# Substitutions in a minibinder against a PemK/MazF family toxin

The target is a PemK/MazF family toxin from a type II toxin-antitoxin system of Schaedlerella arabinosiphila. Its site consists largely of strands, bordered by loops and short stretches of helix.

Target sequence: MTPFYDSKKCINSFKRRPVLITGGPRNNDYTILPVSTITRKENIDPDFDVKVEPEQYPNINLDRISYIRTHKQTIVHQSSLSKEIGDLKTEYEELYLLVLEKLEEFNKRMMDDAF

Starting binder sequence: QSAAELAAILALIASDPPVSYDADDEDEGNMEPVEINDPAHLAELEKALGKDPGFRIFDVIYRRKS

Structure prediction before any mutation:
Amino acid sequence: MTPFYDSKKCINSFKRRPVLITGGPRNNDYTILPVSTITRKENIDPDFDVKVEPEQYPNINLDRISYIRTHKQTIVHQSSLSKEIGDLKTEYEELYLLVLEKLEEFNKRMMDDAF
Amino acid sequence: QSAAELAAILALIASDPPVSYDADDEDEGNMEPVEINDPAHLAELEKALGKDPGFRIFDVIYRRKS
């Protein structure tokens, strides 16, 4: 007997957001970057949004063109992480290095502006 | 978090690749991460994270603030 999944309505009460872990853990917190689609092209940051085309990166489980937003780092507690969908460092070294470069560049710019 | 909500979250985690999240349609400030308070899930997550969590992509579950 196949399991019964009850309702799409329960699924629609929440959303899943892909995120890239950039650091941690520290007290079970991780630093992350959002991985998002961007419908309005004028909102794409030419310096810090890193394009990810799913056909070029088939082992990252994304269903459409997305952007790793290296200028939007935030923090999430481990308890909100759910399922791994990709691994840049082991499978996509060039993408990993590009993201790291942009993150470091953005962080340097933020520090220079603040201090 | 109700038992029904937790069960729905766990079923979603088990079933499908992530739904895309559009930065242009985000209700910023009205969304919050959801804690997944299930010991079996936490144990599986710790195994997945392993000793080198960096530069891996995960899903985070969030909901509209009520």

The binder has 66 residues. Its second strand pairs with target segments K15–I21 and S82–L88, while its helices and loops cover the surrounding surface. All structures and binding outcomes described here are computed, and none has been measured. Each design is made from, and compared with, the best design so far, and substitutions always refer to the binder.

## 1. D16N/E35D

With D16N/E35D, the design is neither a better nor a poorer predicted binder than the start. In the binder's loops, N16 hydrogen bonds to target R16 through its side chain, where D16 uses its backbone, and touches target K83. The shorter D35 adds a hydrogen bond to target S79. These polar contacts bring no net benefit, and the starting design stays.

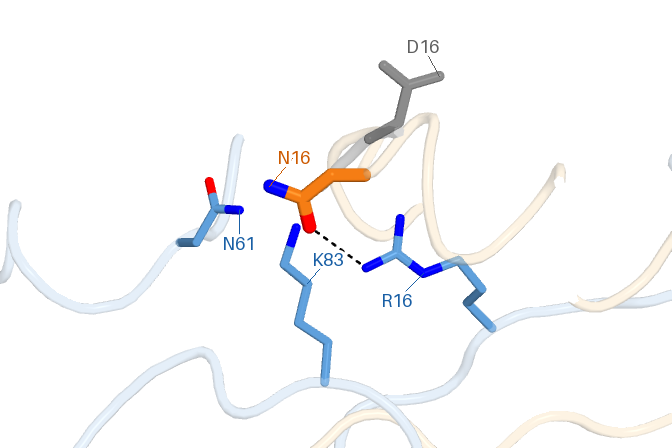
D16N beside target R16, N61 and K83, with the old side chain in gray, the new one in orange and target residues in blue. Only one of the repeated predictions is pictured each time, with dashes for its possible hydrogen bonds; the description keeps to bonds found in a majority of the models.

## 2. F55K

F55K leaves predicted binding about the same and is not kept. In the second strand, F55 lies against target L20, T22, Y96, V99 and L100. Lysine retains only Y96 of these, but reaches target L88 and K89 and preserves the backbone pairing with I21 and L88. That pairing, together with the lysine's long aliphatic stem, may make up for the missing ring.

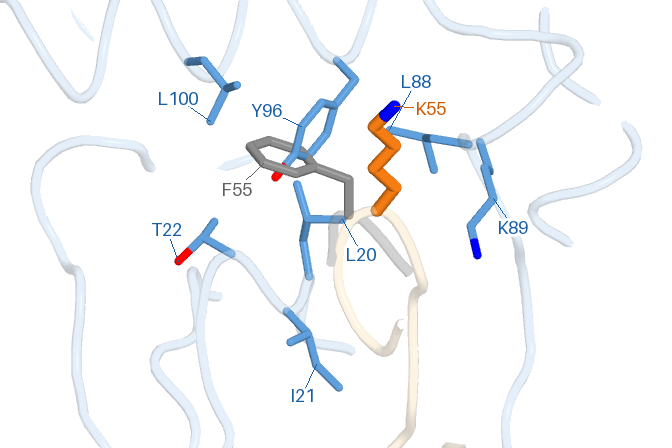
F55K among target L20, T22, L88, K89, Y96 and L100.

## 3. I36V/D59T

I36V/D59T gives a better predicted binder, and both substitutions carry forward. Loop residue V36 keeps its backbone bond to target S79 but no longer touches S82. In the second strand, T59 adds packing against target R17 and I85, and its hydroxyl bonds to target S82 and the K83 backbone. Threonine's branched shape suits a strand and plausibly drives the gain, although it is not tested alone.

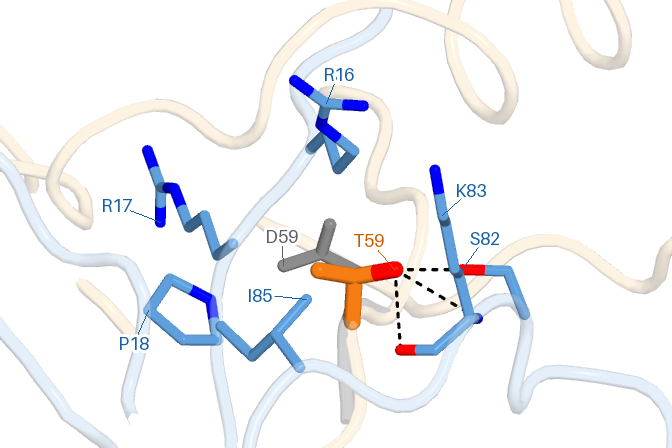
D59T with target R16, R17, S82, K83 and I85.

## 4. I9A/S15A

The I9A/S15A design is a comparable predicted binder and is set aside. In the first helix, A9 only grazes target F14, which I9 rests against, and in the following loop A15 gives up the serine's hydrogen bonds to target R16. Binder A8 now contacts F14, which may offset part of the loss.

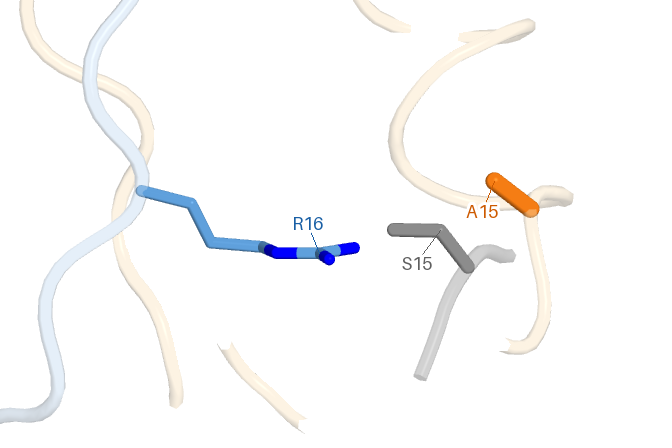
S15A next to target R16.

## 5. V36I/R56K/V60A

Together, V36I/R56K/V60A make a better predicted binder, which becomes the best design so far. The restored I36 packs against target S80 and S82, and K56 retains the salt bridge to target E84. A60 loses the valine's contacts with target S80 and L81, while neighbouring binder I61 gains a backbone bond to S80. A smaller side chain may let the strand settle closer, but the three effects cannot be separated.

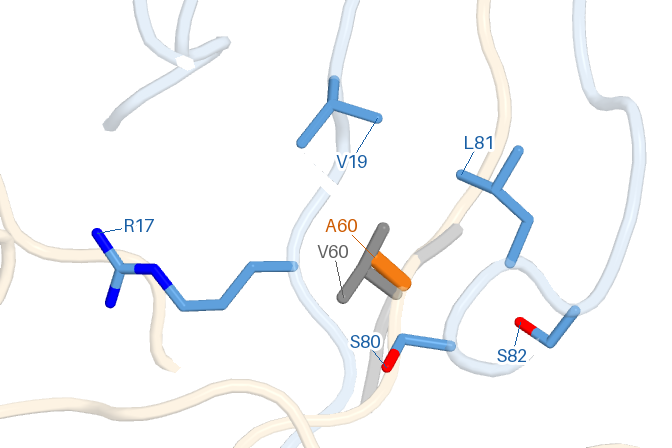
V60A with target R17, V19, S80, L81 and S82.

## 6. I61F

A poorer predicted binder results from I61F, so isoleucine stays. In the second strand, I61 packs against target F14, R16 and S82, and phenylalanine keeps only the last two. Binder A8 also loses target F14, and binder L12 loses target K15 and R16. The larger ring probably disturbs the way the first helix sits on this patch.

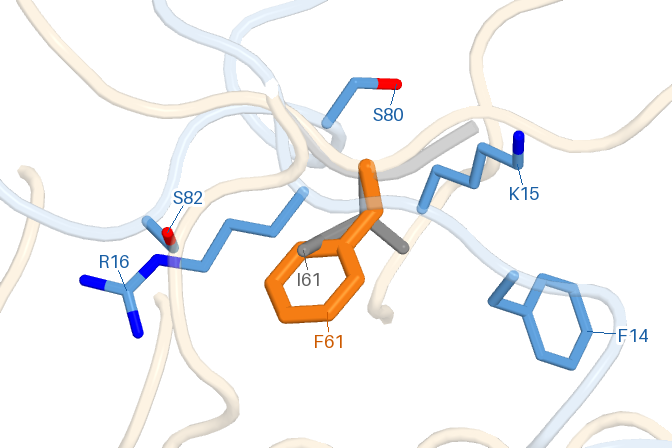
I61F with target F14, K15, R16, S80 and S82.

## 7. D16E/F55N/I57F

D16E/F55N/I57F is a poorer predicted binder and is dropped. E16 makes no lasting target contact, and N55 trades most of the ring's hydrophobic packing for a hydrogen bond to target Y96. F57 keeps the isoleucine's partners, including target L20, I60 and L88, and extends to target V35 and I68. The binder's D52 salt bridge to target K89 disappears. Crowding at 57 or the short polar residue at 55 could be responsible.

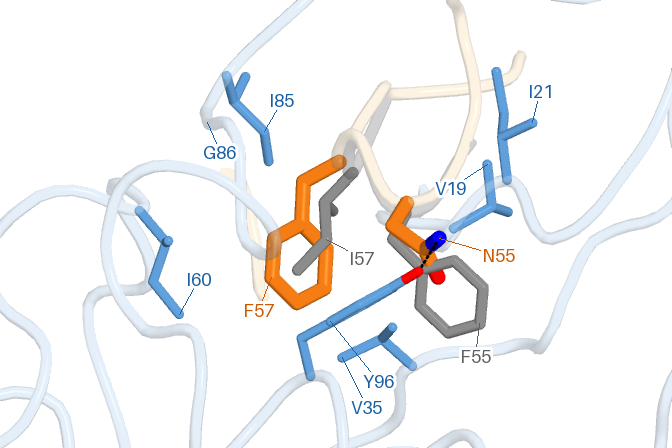
I57F and F55N with target V19, I21, V35, I60, I85 and Y96.

## 8. K56R/I57D

K56R/I57D is a far poorer predicted binder and is discarded. R56 forms salt bridges to target E84 and D87 but loses the backbone bond to target I21. D57 bonds to the target backbone at D87 and L88 while abandoning the packing against L20, I60 and I85. Since earlier designs accommodate R56, the likelier cause is a carboxylate placed in a hydrophobic pocket, where shedding water is costly.

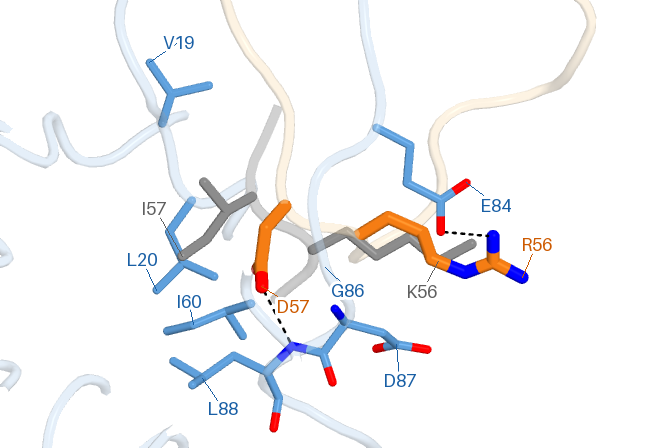
I57D and K56R with target L20, I60, E84, D87 and L88.

## 9. V19T/A60I

With V19T/A60I the design is a poorer predicted binder, and neither substitution is kept. Loop residue T19 gains a hydrogen bond to target R16 but loses the valine's packing on target N61 and I85. Binder I60 adds contacts with target V76, S80 and L81, yet the binder's E26 salt bridge to target R40 is lost. Bulk at 60 may be unwelcome, though the lost loop packing could also explain the result.

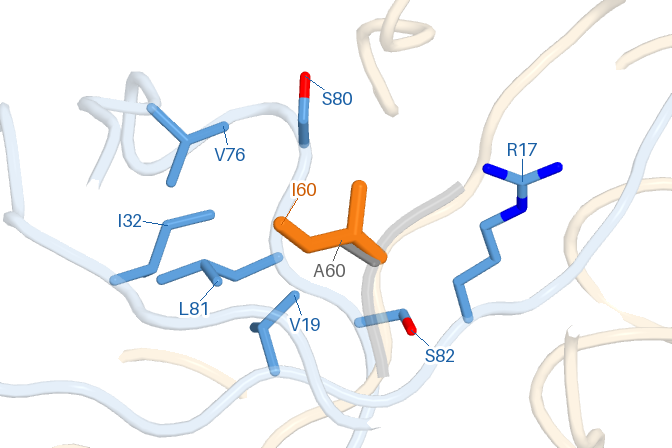
A60I with target R17, V19, V76, S80 and L81.

## 10. E5Q/P18A/D25S

E5Q/P18A/D25S yields a similar predicted binder and is not adopted. Q5 still touches target F14, while A18 loses the proline's contact with target D63. In the second helix, S25 gives up the aspartate's salt bridge to target R69 and its contacts with I38 and N43, bonding instead to the target T37 backbone. These peripheral interactions appear replaceable.

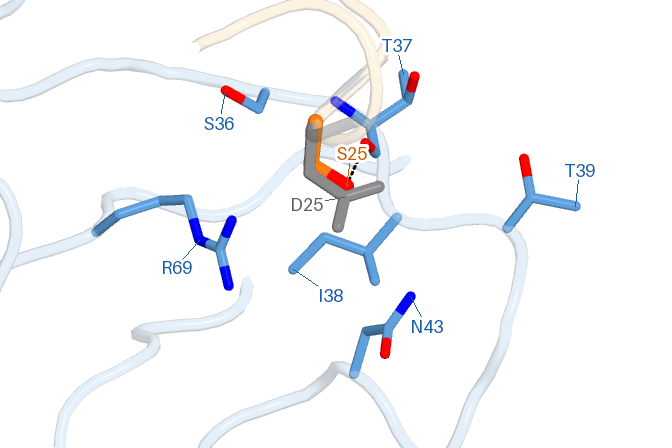
D25S with target T37, I38, N43 and R69.

## 11. I13Q/L49F/Y62F

The combination I13Q/L49F/Y62F makes a far poorer predicted binder and is rejected. In the first helix, Q13 replaces packing on target S82 with hydrogen bonds to S82 and R16. F49, in the third helix, adds target I21 to the leucine's contacts, and F62, in the second strand, adds target V19. Binder D25 loses target I38 and N43, but the contacts do not readily explain so large a decline.

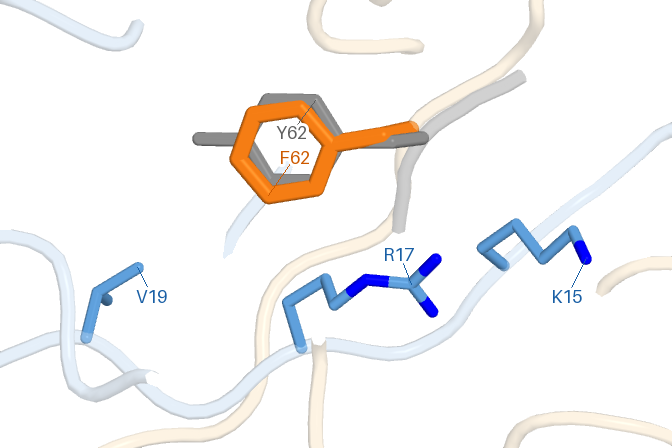
Y62F with target K15, R17 and V19.

## 12. Y21F/H41L

Y21F/H41L is no better or poorer as a predicted binder, and the best design so far stands. Loop residue F21 lacks the hydroxyl that bonds to target S66, and shifts from target T37 and L62 toward R16 while staying on P18. In the third helix, L41 loses the histidine's contacts with target L81 and S82. Neither polar group seems essential.

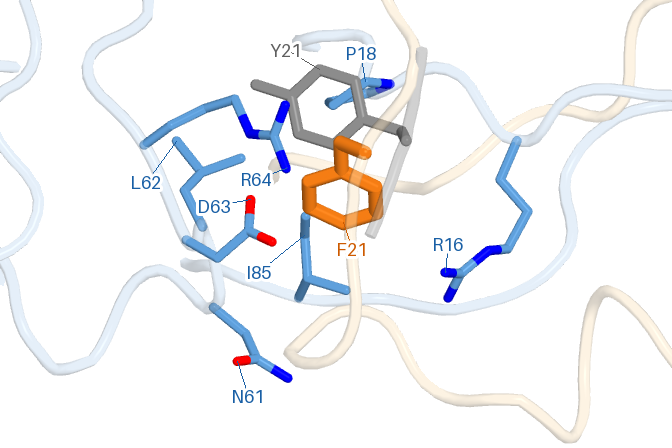
Y21F with target R16, P18 and L62.

## 13. A7Q/L49F/D52N

A7Q/L49F/D52N produces a poorer predicted binder and is not retained. Position 7 has no stable target contact with either residue, and F49 touches the same target Y30, Q78 and L81 as leucine. Neutral N52 loses the loop's salt bridge to target K89. That loss is a plausible cause, although L49F, shared with design 11, may contribute.

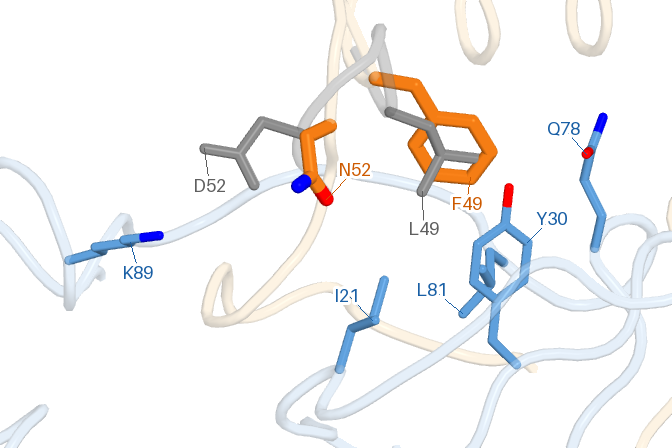
L49F and D52N with target Y30, Q78, L81 and K89.

## 14. P17D

On its own, P17D gives a better predicted binder and is carried forward. The proline only brushes target N61, whereas D17 bonds through its backbone to target R16. Nearby, the backbone of binder S15 gains bonds to target R16 and K83, and that of binder D16 to target N61, although a few other hydrogen bonds are lost. Removing the proline ring probably frees the loop to refit, and a negative charge may suit this basic surface.

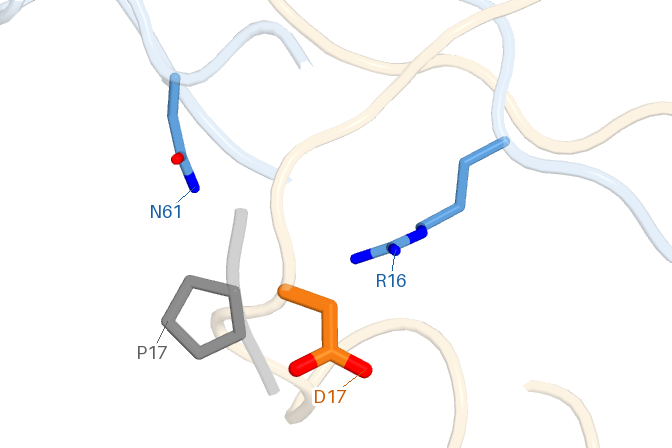
P17D with target R16 and N61.

## 15. E26F/L45W/E46Q

E26F/L45W/E46Q is a much poorer predicted binder and goes no further. In the second helix, F26 still packs on target R17 and P34 but cannot form the glutamate's salt bridge to R17 or hydrogen bond to target S36. In the third helix, W45 contacts target S82 and K83 in place of Q78 and L81, while position 46 remains marginal. Both the lost charge pair and the bulky tryptophan are plausible causes.

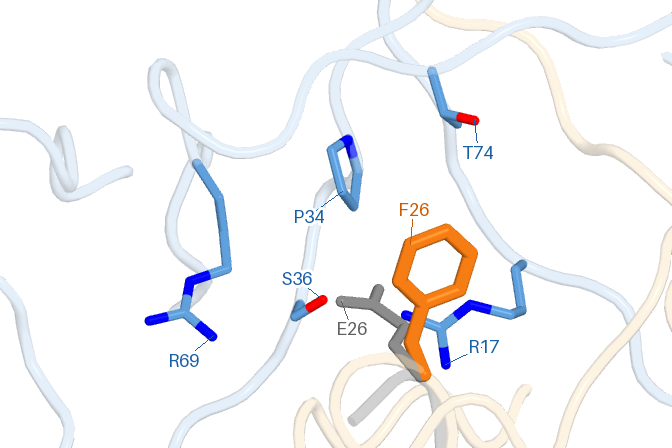
E26F with target R17, P34 and S36.

## 16. A60Q/R63D

A poorer predicted binder comes from A60Q/R63D, and the pair is dropped. Q60 adds hydrogen bonds to target R17 and S80 and packs on target V19. Further along the strand, D63 stays against target F14 and bonds to target S13, while binder A8 loses F14. As in design 9, extra contacts at 60 accompany a decline, suggesting limited room, though the charge reversal at 63 may also matter.

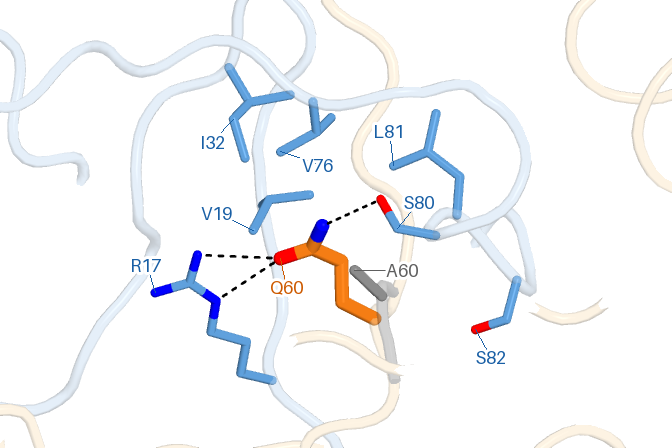
A60Q with target R17, V19, S80 and L81.

## 17. I9L/E35T/I36E

I9L/E35T/I36E results in a far poorer predicted binder and is discarded. L9 and T35 maintain contact with target F14 and S79, respectively. E36 keeps the backbone bond to S79 but loses the packing on target S80 and S82. Valine at 36 also lacks that packing yet is tolerated in design 3, so introducing a charge may be the greater problem, though it is not isolated here.

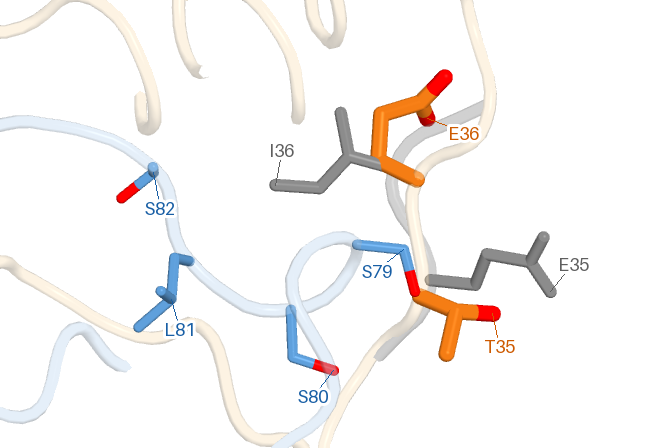
I36E and E35T with target S79, S80, L81 and S82.

## The final design and what the target favors

Design 14 is the best overall and a far better predicted binder than the start, with a confidently modelled interface. It carries P17D/R56K/D59T/V60A, position 36 having returned to isoleucine.

Final binder sequence: QSAAELAAILALIASDDPVSYDADDEDEGNMEPVEINDPAHLAELEKALGKDPGFKIFTAIYRRKS

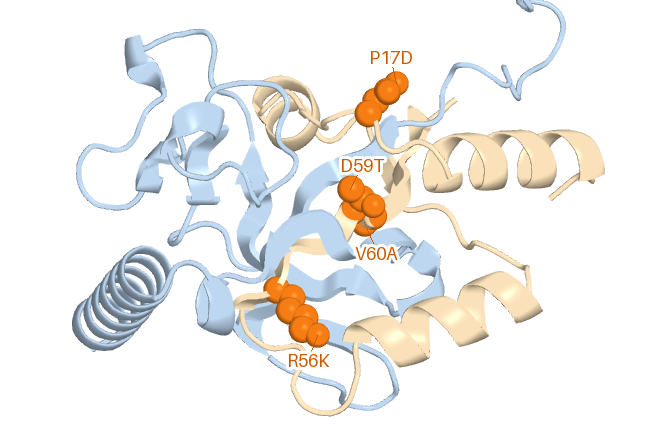
The final complex, with the target in pale blue, the binder in pale orange and side chains that differ from the start as orange spheres.

The predictions favor an interface built on binder residues 55–62, paired through the backbone with the target's strands. They favor isoleucine at 57 in the pocket of target L20, I60, I85 and L88, threonine at 59 beside target S82 and K83, a small residue at 60, and isoleucine over phenylalanine at 61 against target F14. Position 55 accepts phenylalanine or lysine, and a basic residue at 56 pairs with target E84.

Around this strand, the predictions favor aspartate over proline at 17 near target R16, and the best design retains E26 and D52 opposite target R17 and K89. It also keeps aliphatic residues at 36, 45 and 49, along the target's Q78–S82 segment. The changes to avoid are a charge at 57 or 36, bulk at 60, aromatic rings at 45, 49, 57 or 61, and loss of the acids at 26 and 52. Of these, only the ring at 61 is tested alone, so the others remain inferences from combined substitutions.